Design review of a minibinder for enterobactin synthase component F

The target is enterobactin synthase component F from Enterobacteriaceae.

Target sequence: MSARLPLTAAQPGIWMAEALSTLPNAWSVAHYVELKGDIDGNLLARAIAAGMMQADTLRLRFTEDNGDVWQWVDETAVIPEPSIVDLRHQADPQQAALSQMQADLAQNSRVDSGNPLFCHQLFQVGDNHWFWYQRYHHLLVDGFSFPAITRQISLIYQAWLKGDDTPASVFTPFADVVEEYQRYRESEACQRDKAFWAEQRQALPSPASLSPAPVTGARAEHGNLAFKTER

Starting binder: GEVRITYLIPGEGLTDEEIEELRRTIEEEVMEYIKDYEVTRDTVTFIYDVELSEIDDDSLDFDENGFDYVLYRQ

Predicted structure:
Amino acid sequence: MSARLPLTAAQPGIWMAEALSTLPNAWSVAHYVELKGDIDGNLLARAIAAGMMQADTLRLRFTEDNGDVWQWVDETAVIPEPSIVDLRHQADPQQAALSQMQADLAQNSRVDSGNPLFCHQLFQVGDNHWFWYQRYHHLLVDGFSFPAITRQISLIYQAWLKGDDTPASVFTPFADVVEEYQRYRESEACQRDKAFWAEQRQALPSPASLSPAPVTGARAEHGNLAFKTER
Amino acid sequence: GEVRITYLIPGEGLTDEEIEELRRTIEEEVMEYIKDYEVTRDTVTFIYDVELSEIDDDSLDFDENGFDYVLYRQ
């Protein structure tokens, strides 16, 4: 059983906002990648599963214990291959795919629902035309770069088409991301304590972005960003 | 190649004002990374002039520019 970790960066705000809301899936991000050309759908489905297993953030679990919220990586979880939905026989295959995606996005994905916090699906909308659907709860995205996972899966797929070995993971273990954030926060808290001494006459808290999402451990950028990747 | 990535907007989608603000934000902050874009009430599409395996993380960083918008609106 992996060690429990505290919530980091924007996660506490996301947790609180979900706890106060009754709206389903308000807290998930969903997109699809449009693929045109001669795609080996079965190979891509396998590459998706393999690439997503490289990002341990996707296996995060969450619990509340005496008012504190914890997360940990479920080391026993296996990310299944996405199903392939052939919609070419529909009157409007692209609209059929969009309708199914919107239905998935609308379903309950609250952290405590027991339902998976992410979803992948492949839709074939033409002979050489595919939609690759991805949905992630915002809690996952804060410590995870879905652009990086899309690129990594593409590299895995291309390597396997050529008969090459699976490319090595580019993802930082999530525990290391949490540790890096904790070190940064301790430094920031120290600076706030020093500023408090300087501002004994007035105290104006400074809102700050706490969104570290490094692919390689890069520091958080300033502003209101949800998560970051190294540039 | 050309890569198209479409983000779904949940619920009732974007208002006219939100669409206009999102288009302005894309024009100001995102256009240097993309070829083109499309915005509807229910979707935002980014169009890239590269292969999928060649897209860097900055090119796909829509969540910071689009869904912050949805998240902070609530």

All structures and changes in binding described here come from prediction, not experiment.

The first step, P10F/S53Q, is predicted to bind far more weakly than the starting design. In the binder's loops, Phe10 keeps proline's contact with target Leu105 and adds Ala106, while Gln53 stays against target Leu155 and adds hydrogen bonds to Arg151 and Ser154. However, the binder shifts and its Leu8 loses packing against target Ala30. The larger side chains may unseat it, though neither can be blamed alone. The start remains the incumbent.

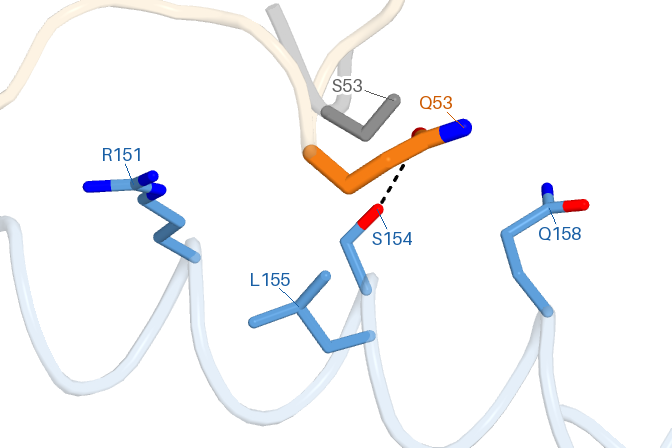
S53Q, with the old side chain gray, the new one orange, and target Arg151, Ser154, Leu155 and Gln158 blue. Dashes in these pictures mark polar contacts in a single prediction; only those that persist from model to model count as bonds in the text.

L71V, in the binder's fifth strand, leaves predicted binding about the same. Leucine has no steady partner here, and valine only grazes target Lys228. Small gains and losses elsewhere may cancel, and the swap is not kept.

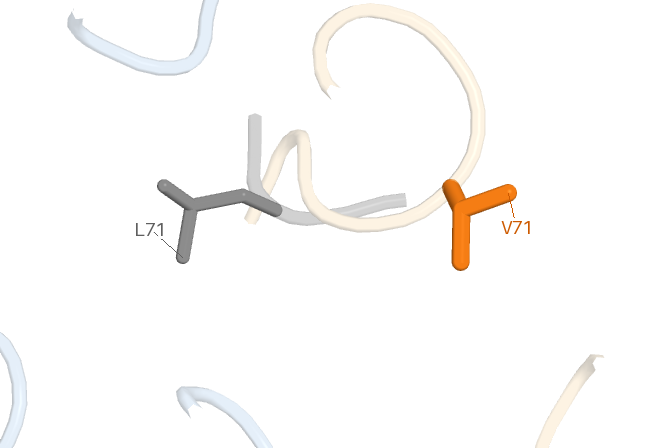
L71V, with the old binder overlaid on the new pose and no target residue close enough to draw.

Y7R/I9S is predicted to bind more weakly and is dropped. Tyr7, in the binder's first strand, rests against target His31 and Phe146, whereas arginine meets Val29 instead. Loop position 9 is marginal before and after, so the lost aromatic packing is the likelier cause, though the pair does not isolate it.

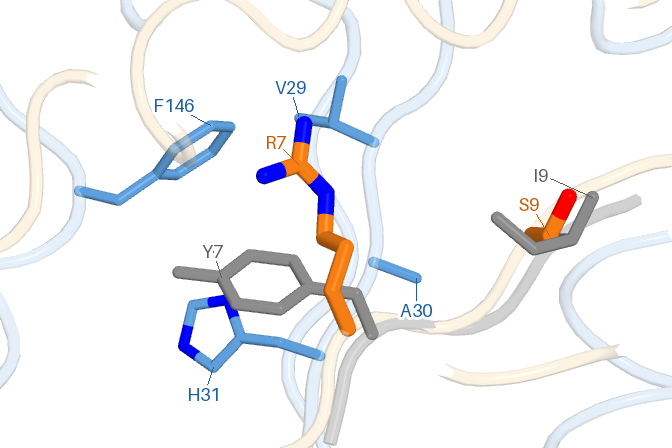
Y7R/I9S with target Val29, Ala30, His31 and Phe146.

With P10V, the design is again expected to bind more weakly. Valine keeps target Leu105 and adds Asn25, so the contacts do not explain the loss. Proline stays, and its rigid ring may help shape this loop.

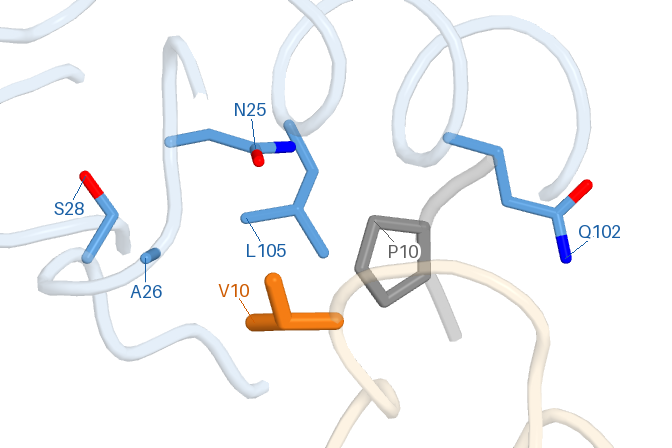
P10V near target Asn25, Gln102 and Leu105.

D58S/L60F makes little difference to modelled binding and is set aside. Serine gives up a loop salt bridge to target Arg231, while phenylalanine in the fourth strand meets target Pro147 as leucine did. A new contact between binder Leu71 and target Val29 may compensate.

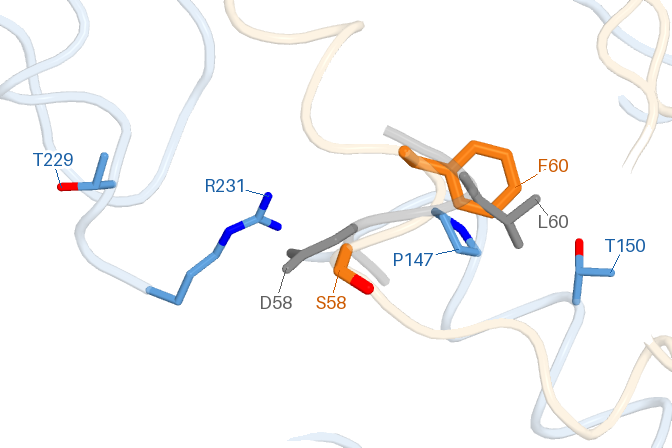
D58S/L60F with target Pro147, Thr150, Thr229 and Arg231.

D56P/D68P is predicted to bind more tightly and becomes the incumbent. Neither aspartate had a steady target contact. Pro56 only brushes target Pro147 and Arg151, and Pro68, in the fifth strand, stays clear of the target. The neighbouring binder Ile55, however, now nestles against target Pro147, Thr150 and Arg151, while binder Leu60 leaves Pro147. Proline restricts the backbone, so Pro56 plausibly holds its loop in a shape that presents Ile55, but the two swaps cannot be credited separately.

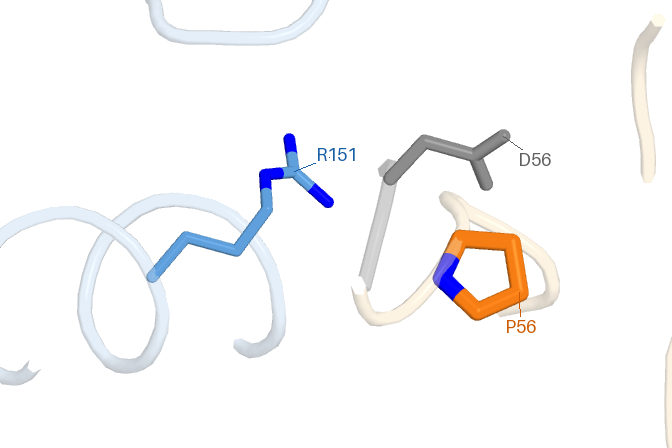
D56P beside target Arg151.

Against this new incumbent, R4P/T6I is computed to bind more weakly. Both first-strand positions keep their backbone hydrogen bonds, to target Glu34 and Tyr32 respectively, but proline cannot replace arginine's salt bridge to Glu34. Binder Leu8 also loses packing with target Ala30 and Leu105. Lost charge pairing and a displaced strand could both contribute, and neither swap is kept.

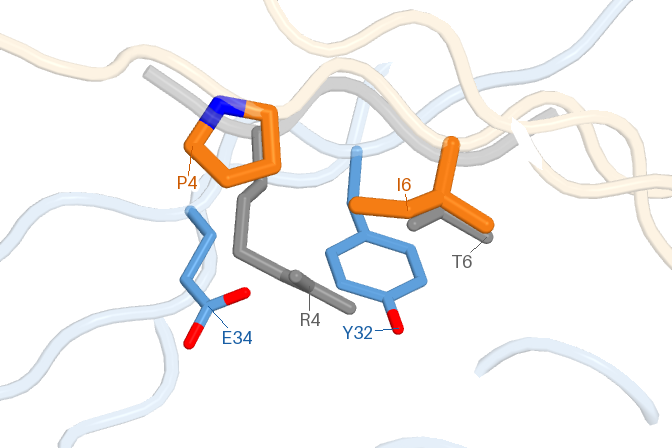
R4P/T6I with target Tyr32 and Glu34.

Predicted binding is essentially unchanged by N65E, so the incumbent stands. The loop asparagine only skims target Trp27 and glutamate finds no steady partner, suggesting that this position contributes little.

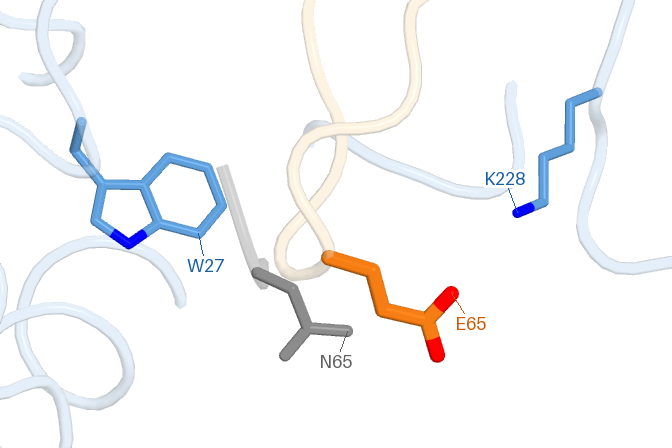
N65E with target Trp27 and Lys228.

The next step, S53D/P56I, is predicted to bind more weakly and is discarded. Binder residue 53 trades target Leu155 for Gln158, and Ile56 makes only glancing contact with target Arg151. Binder Ile55 comes away from target Pro147 and Thr150, and binder Asp57 loses its salt bridge to Arg151. This fits the idea that Pro56 organises the loop, although the new charge at 53 may also matter.

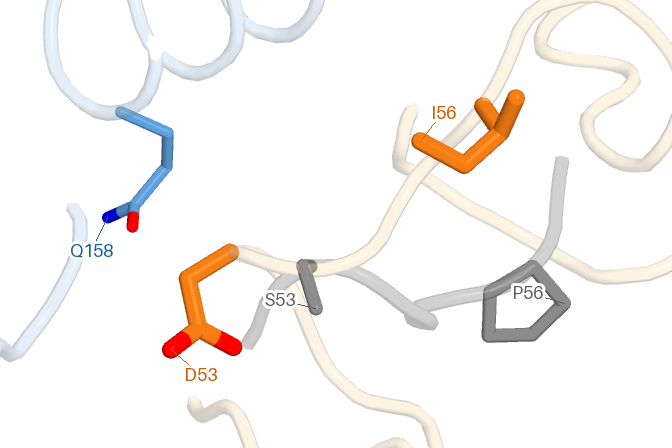
S53D/P56I near target Gln158, with the old binder overlaid on the new pose.

N65D/L71A is expected to bind about as tightly as the incumbent and is not adopted. Binder Leu71 by now lies against target Phe144. Alanine gives that up, and Asp65 loses the faint touch on target Trp27, so both contacts appear dispensable here.

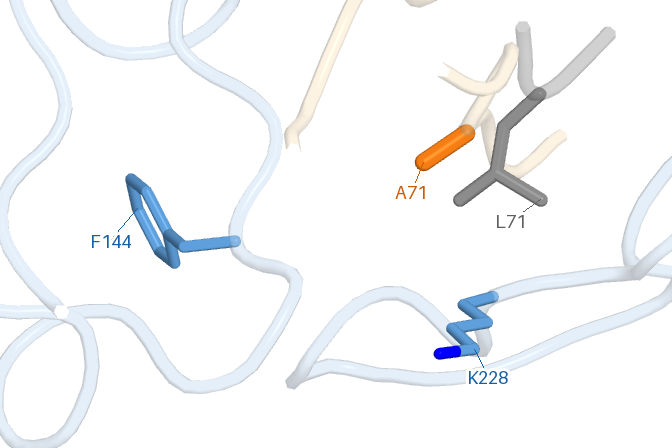
L71A with target Phe144 and Lys228.

With R73L, the design is predicted to bind more tightly, and it takes over as incumbent. In the binder's C-terminal loop, arginine hardly reached target Phe144, whereas leucine sits against both Phe144 and Arg231. A nonpolar side chain suits the aromatic ring, and removing a positive charge near Arg231 may ease repulsion. Binder Glu64 also moves from target Trp27 to Gly13.

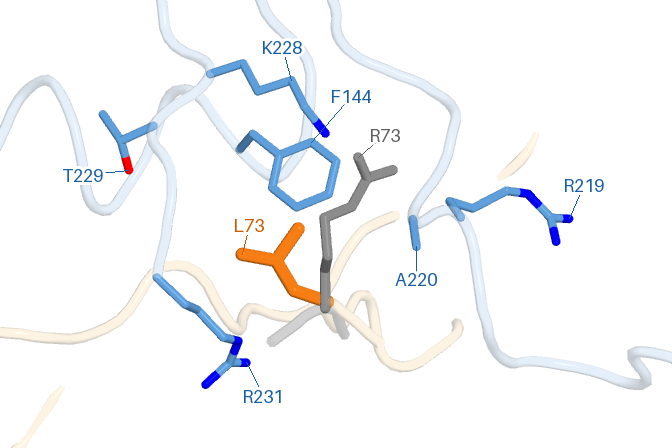
R73L among target Phe144, Arg219, Lys228 and Arg231.

D57M/L73F is modelled as binding far more weakly and is rejected. Binder Asp57 had touched target Phe144 and paired with Arg151. Methionine meets target Ala148 and Arg151 and makes a backbone hydrogen bond to Ser145, but cannot form the salt bridge. Phe73 spreads over target Gly143, Phe144 and Ser145 while leaving Arg231. Farther off, binder Tyr7 loses target Phe146 and binder Leu52 loses target Val33. Either swap could drive this rearrangement.

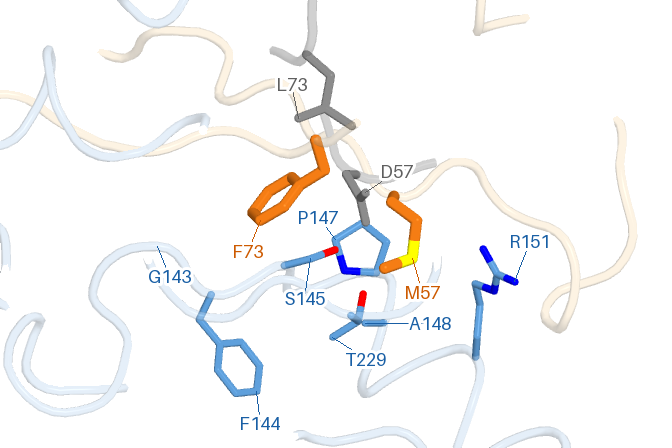
D57M/L73F with target Gly143, Phe144, Ser145, Ala148 and Arg151.

L8I is predicted to bind more weakly, so leucine stays. From the first strand, it fills a pocket of target Ala30, Tyr32, Met101, Leu105 and Tyr133. Isoleucine keeps the backbone hydrogen bond to Ala30 but exchanges packing there for target Leu98, and binder Ile5 and Leu52 both part from target Val33. Since the two side chains are the same size, the pocket seems sensitive to where they branch.

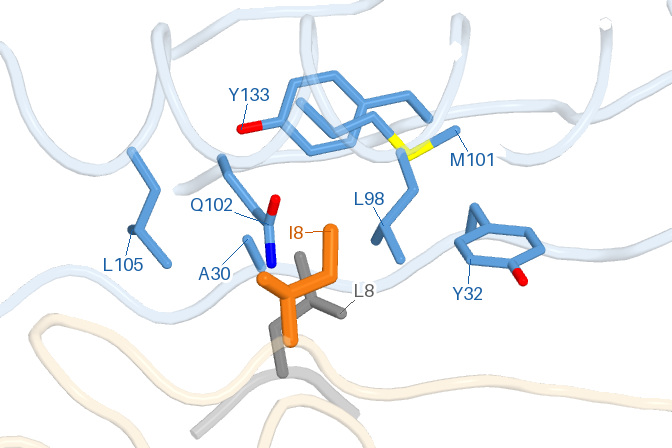
L8I among target Ala30, Tyr32, Leu98, Met101, Leu105 and Tyr133.

T6S is also computed to bind more weakly and is dropped. Serine retains the backbone hydrogen bond and contact with target Tyr32, but its binder neighbours Ile5, Tyr7 and Leu8 lose target Val33, Phe146 and Tyr133 respectively, and new contacts nearby apparently do not compensate. Threonine's branched side chain favors strand geometry and may steady this segment.

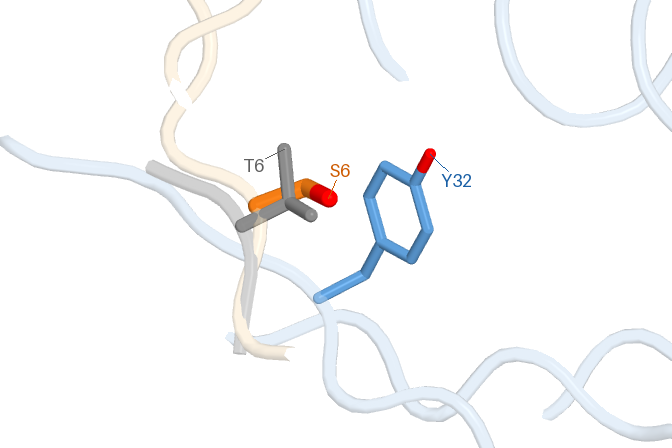
T6S beside target Tyr32.

D57L is predicted to bind far more weakly, and aspartate is retained. Leucine lies against target Pro147, Ala148 and Arg151 but forfeits the Phe144 contact and the Arg151 salt bridge. This swap isolates position 57, and together with the methionine variant it suggests that nonpolar contact cannot replace the charge pair.

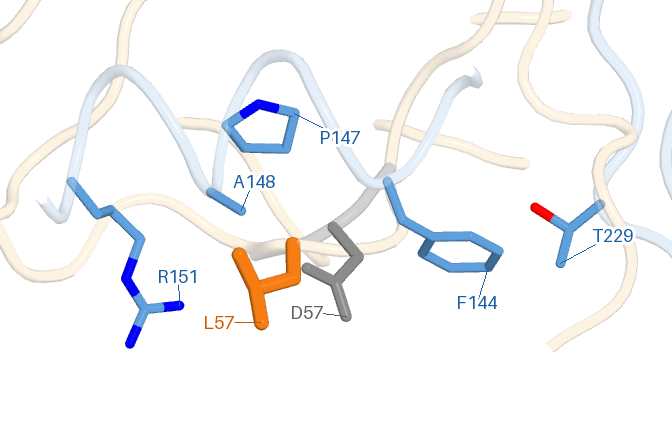
D57L with target Phe144, Pro147, Ala148 and Arg151.

With L71F, the design is expected to bind more weakly, and the incumbent holds. Leucine touches target Gly143 and Phe144, while phenylalanine meets Lys228 instead. Binder Asp57 loses target Phe144, and binder Ile5 and Leu52 lose target Val33. Smaller residues were tolerated here in earlier designs, so excess bulk is the likely problem.

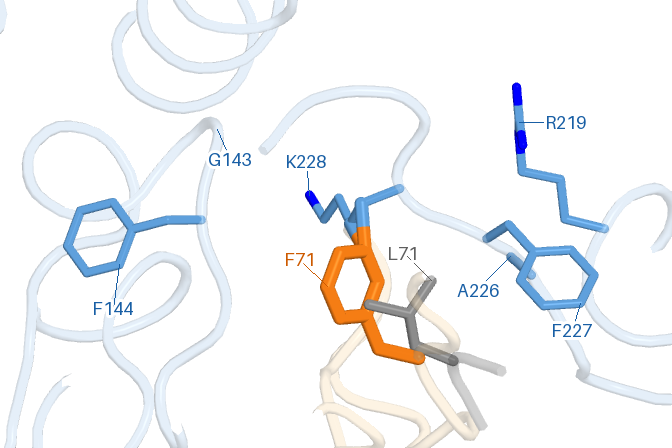
L71F with target Gly143, Phe144, Arg219 and Lys228.

The best design overall carries D56P/D68P/R73L. It is predicted to bind far more tightly than the start, and its interface is modelled with confidence.

Final binder: GEVRITYLIPGEGLTDEEIEELRRTIEEEVMEYIKDYEVTRDTVTFIYDVELSEIPDDSLDFDENGFPYVLYLQ

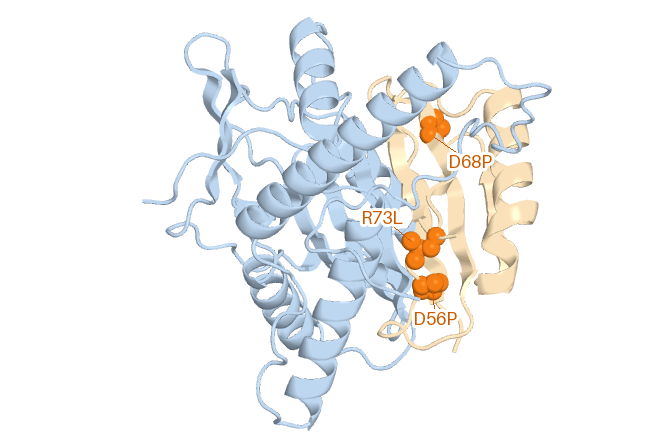
The whole final complex, with the target pale blue, the binder pale orange and the side chains that differ from the start as orange spheres.

For this target, the predictions favor a binder strand that pairs backbone to backbone with target Ala30, Tyr32 and Glu34. Along it, they prefer threonine at 6 and leucine at 8 and, on evidence from paired swaps, arginine at 4 for target Glu34 and tyrosine at 7 for target His31 and Phe146. Proline is preferred just beyond, at 10.

They also favor a binder loop that lays nonpolar Leu52 and Ile55 on the target helix around Thr150 and offers acidic Asp57 to target Arg151. Pro56, which arrived together with Pro68, probably braces that loop, and leucine at 73 suits target Phe144 and Arg231. The changes to avoid are nonpolar replacements for Asp57, extra bulk at 71, and even conservative swaps at 6 or 8, which can disturb contacts elsewhere in the interface.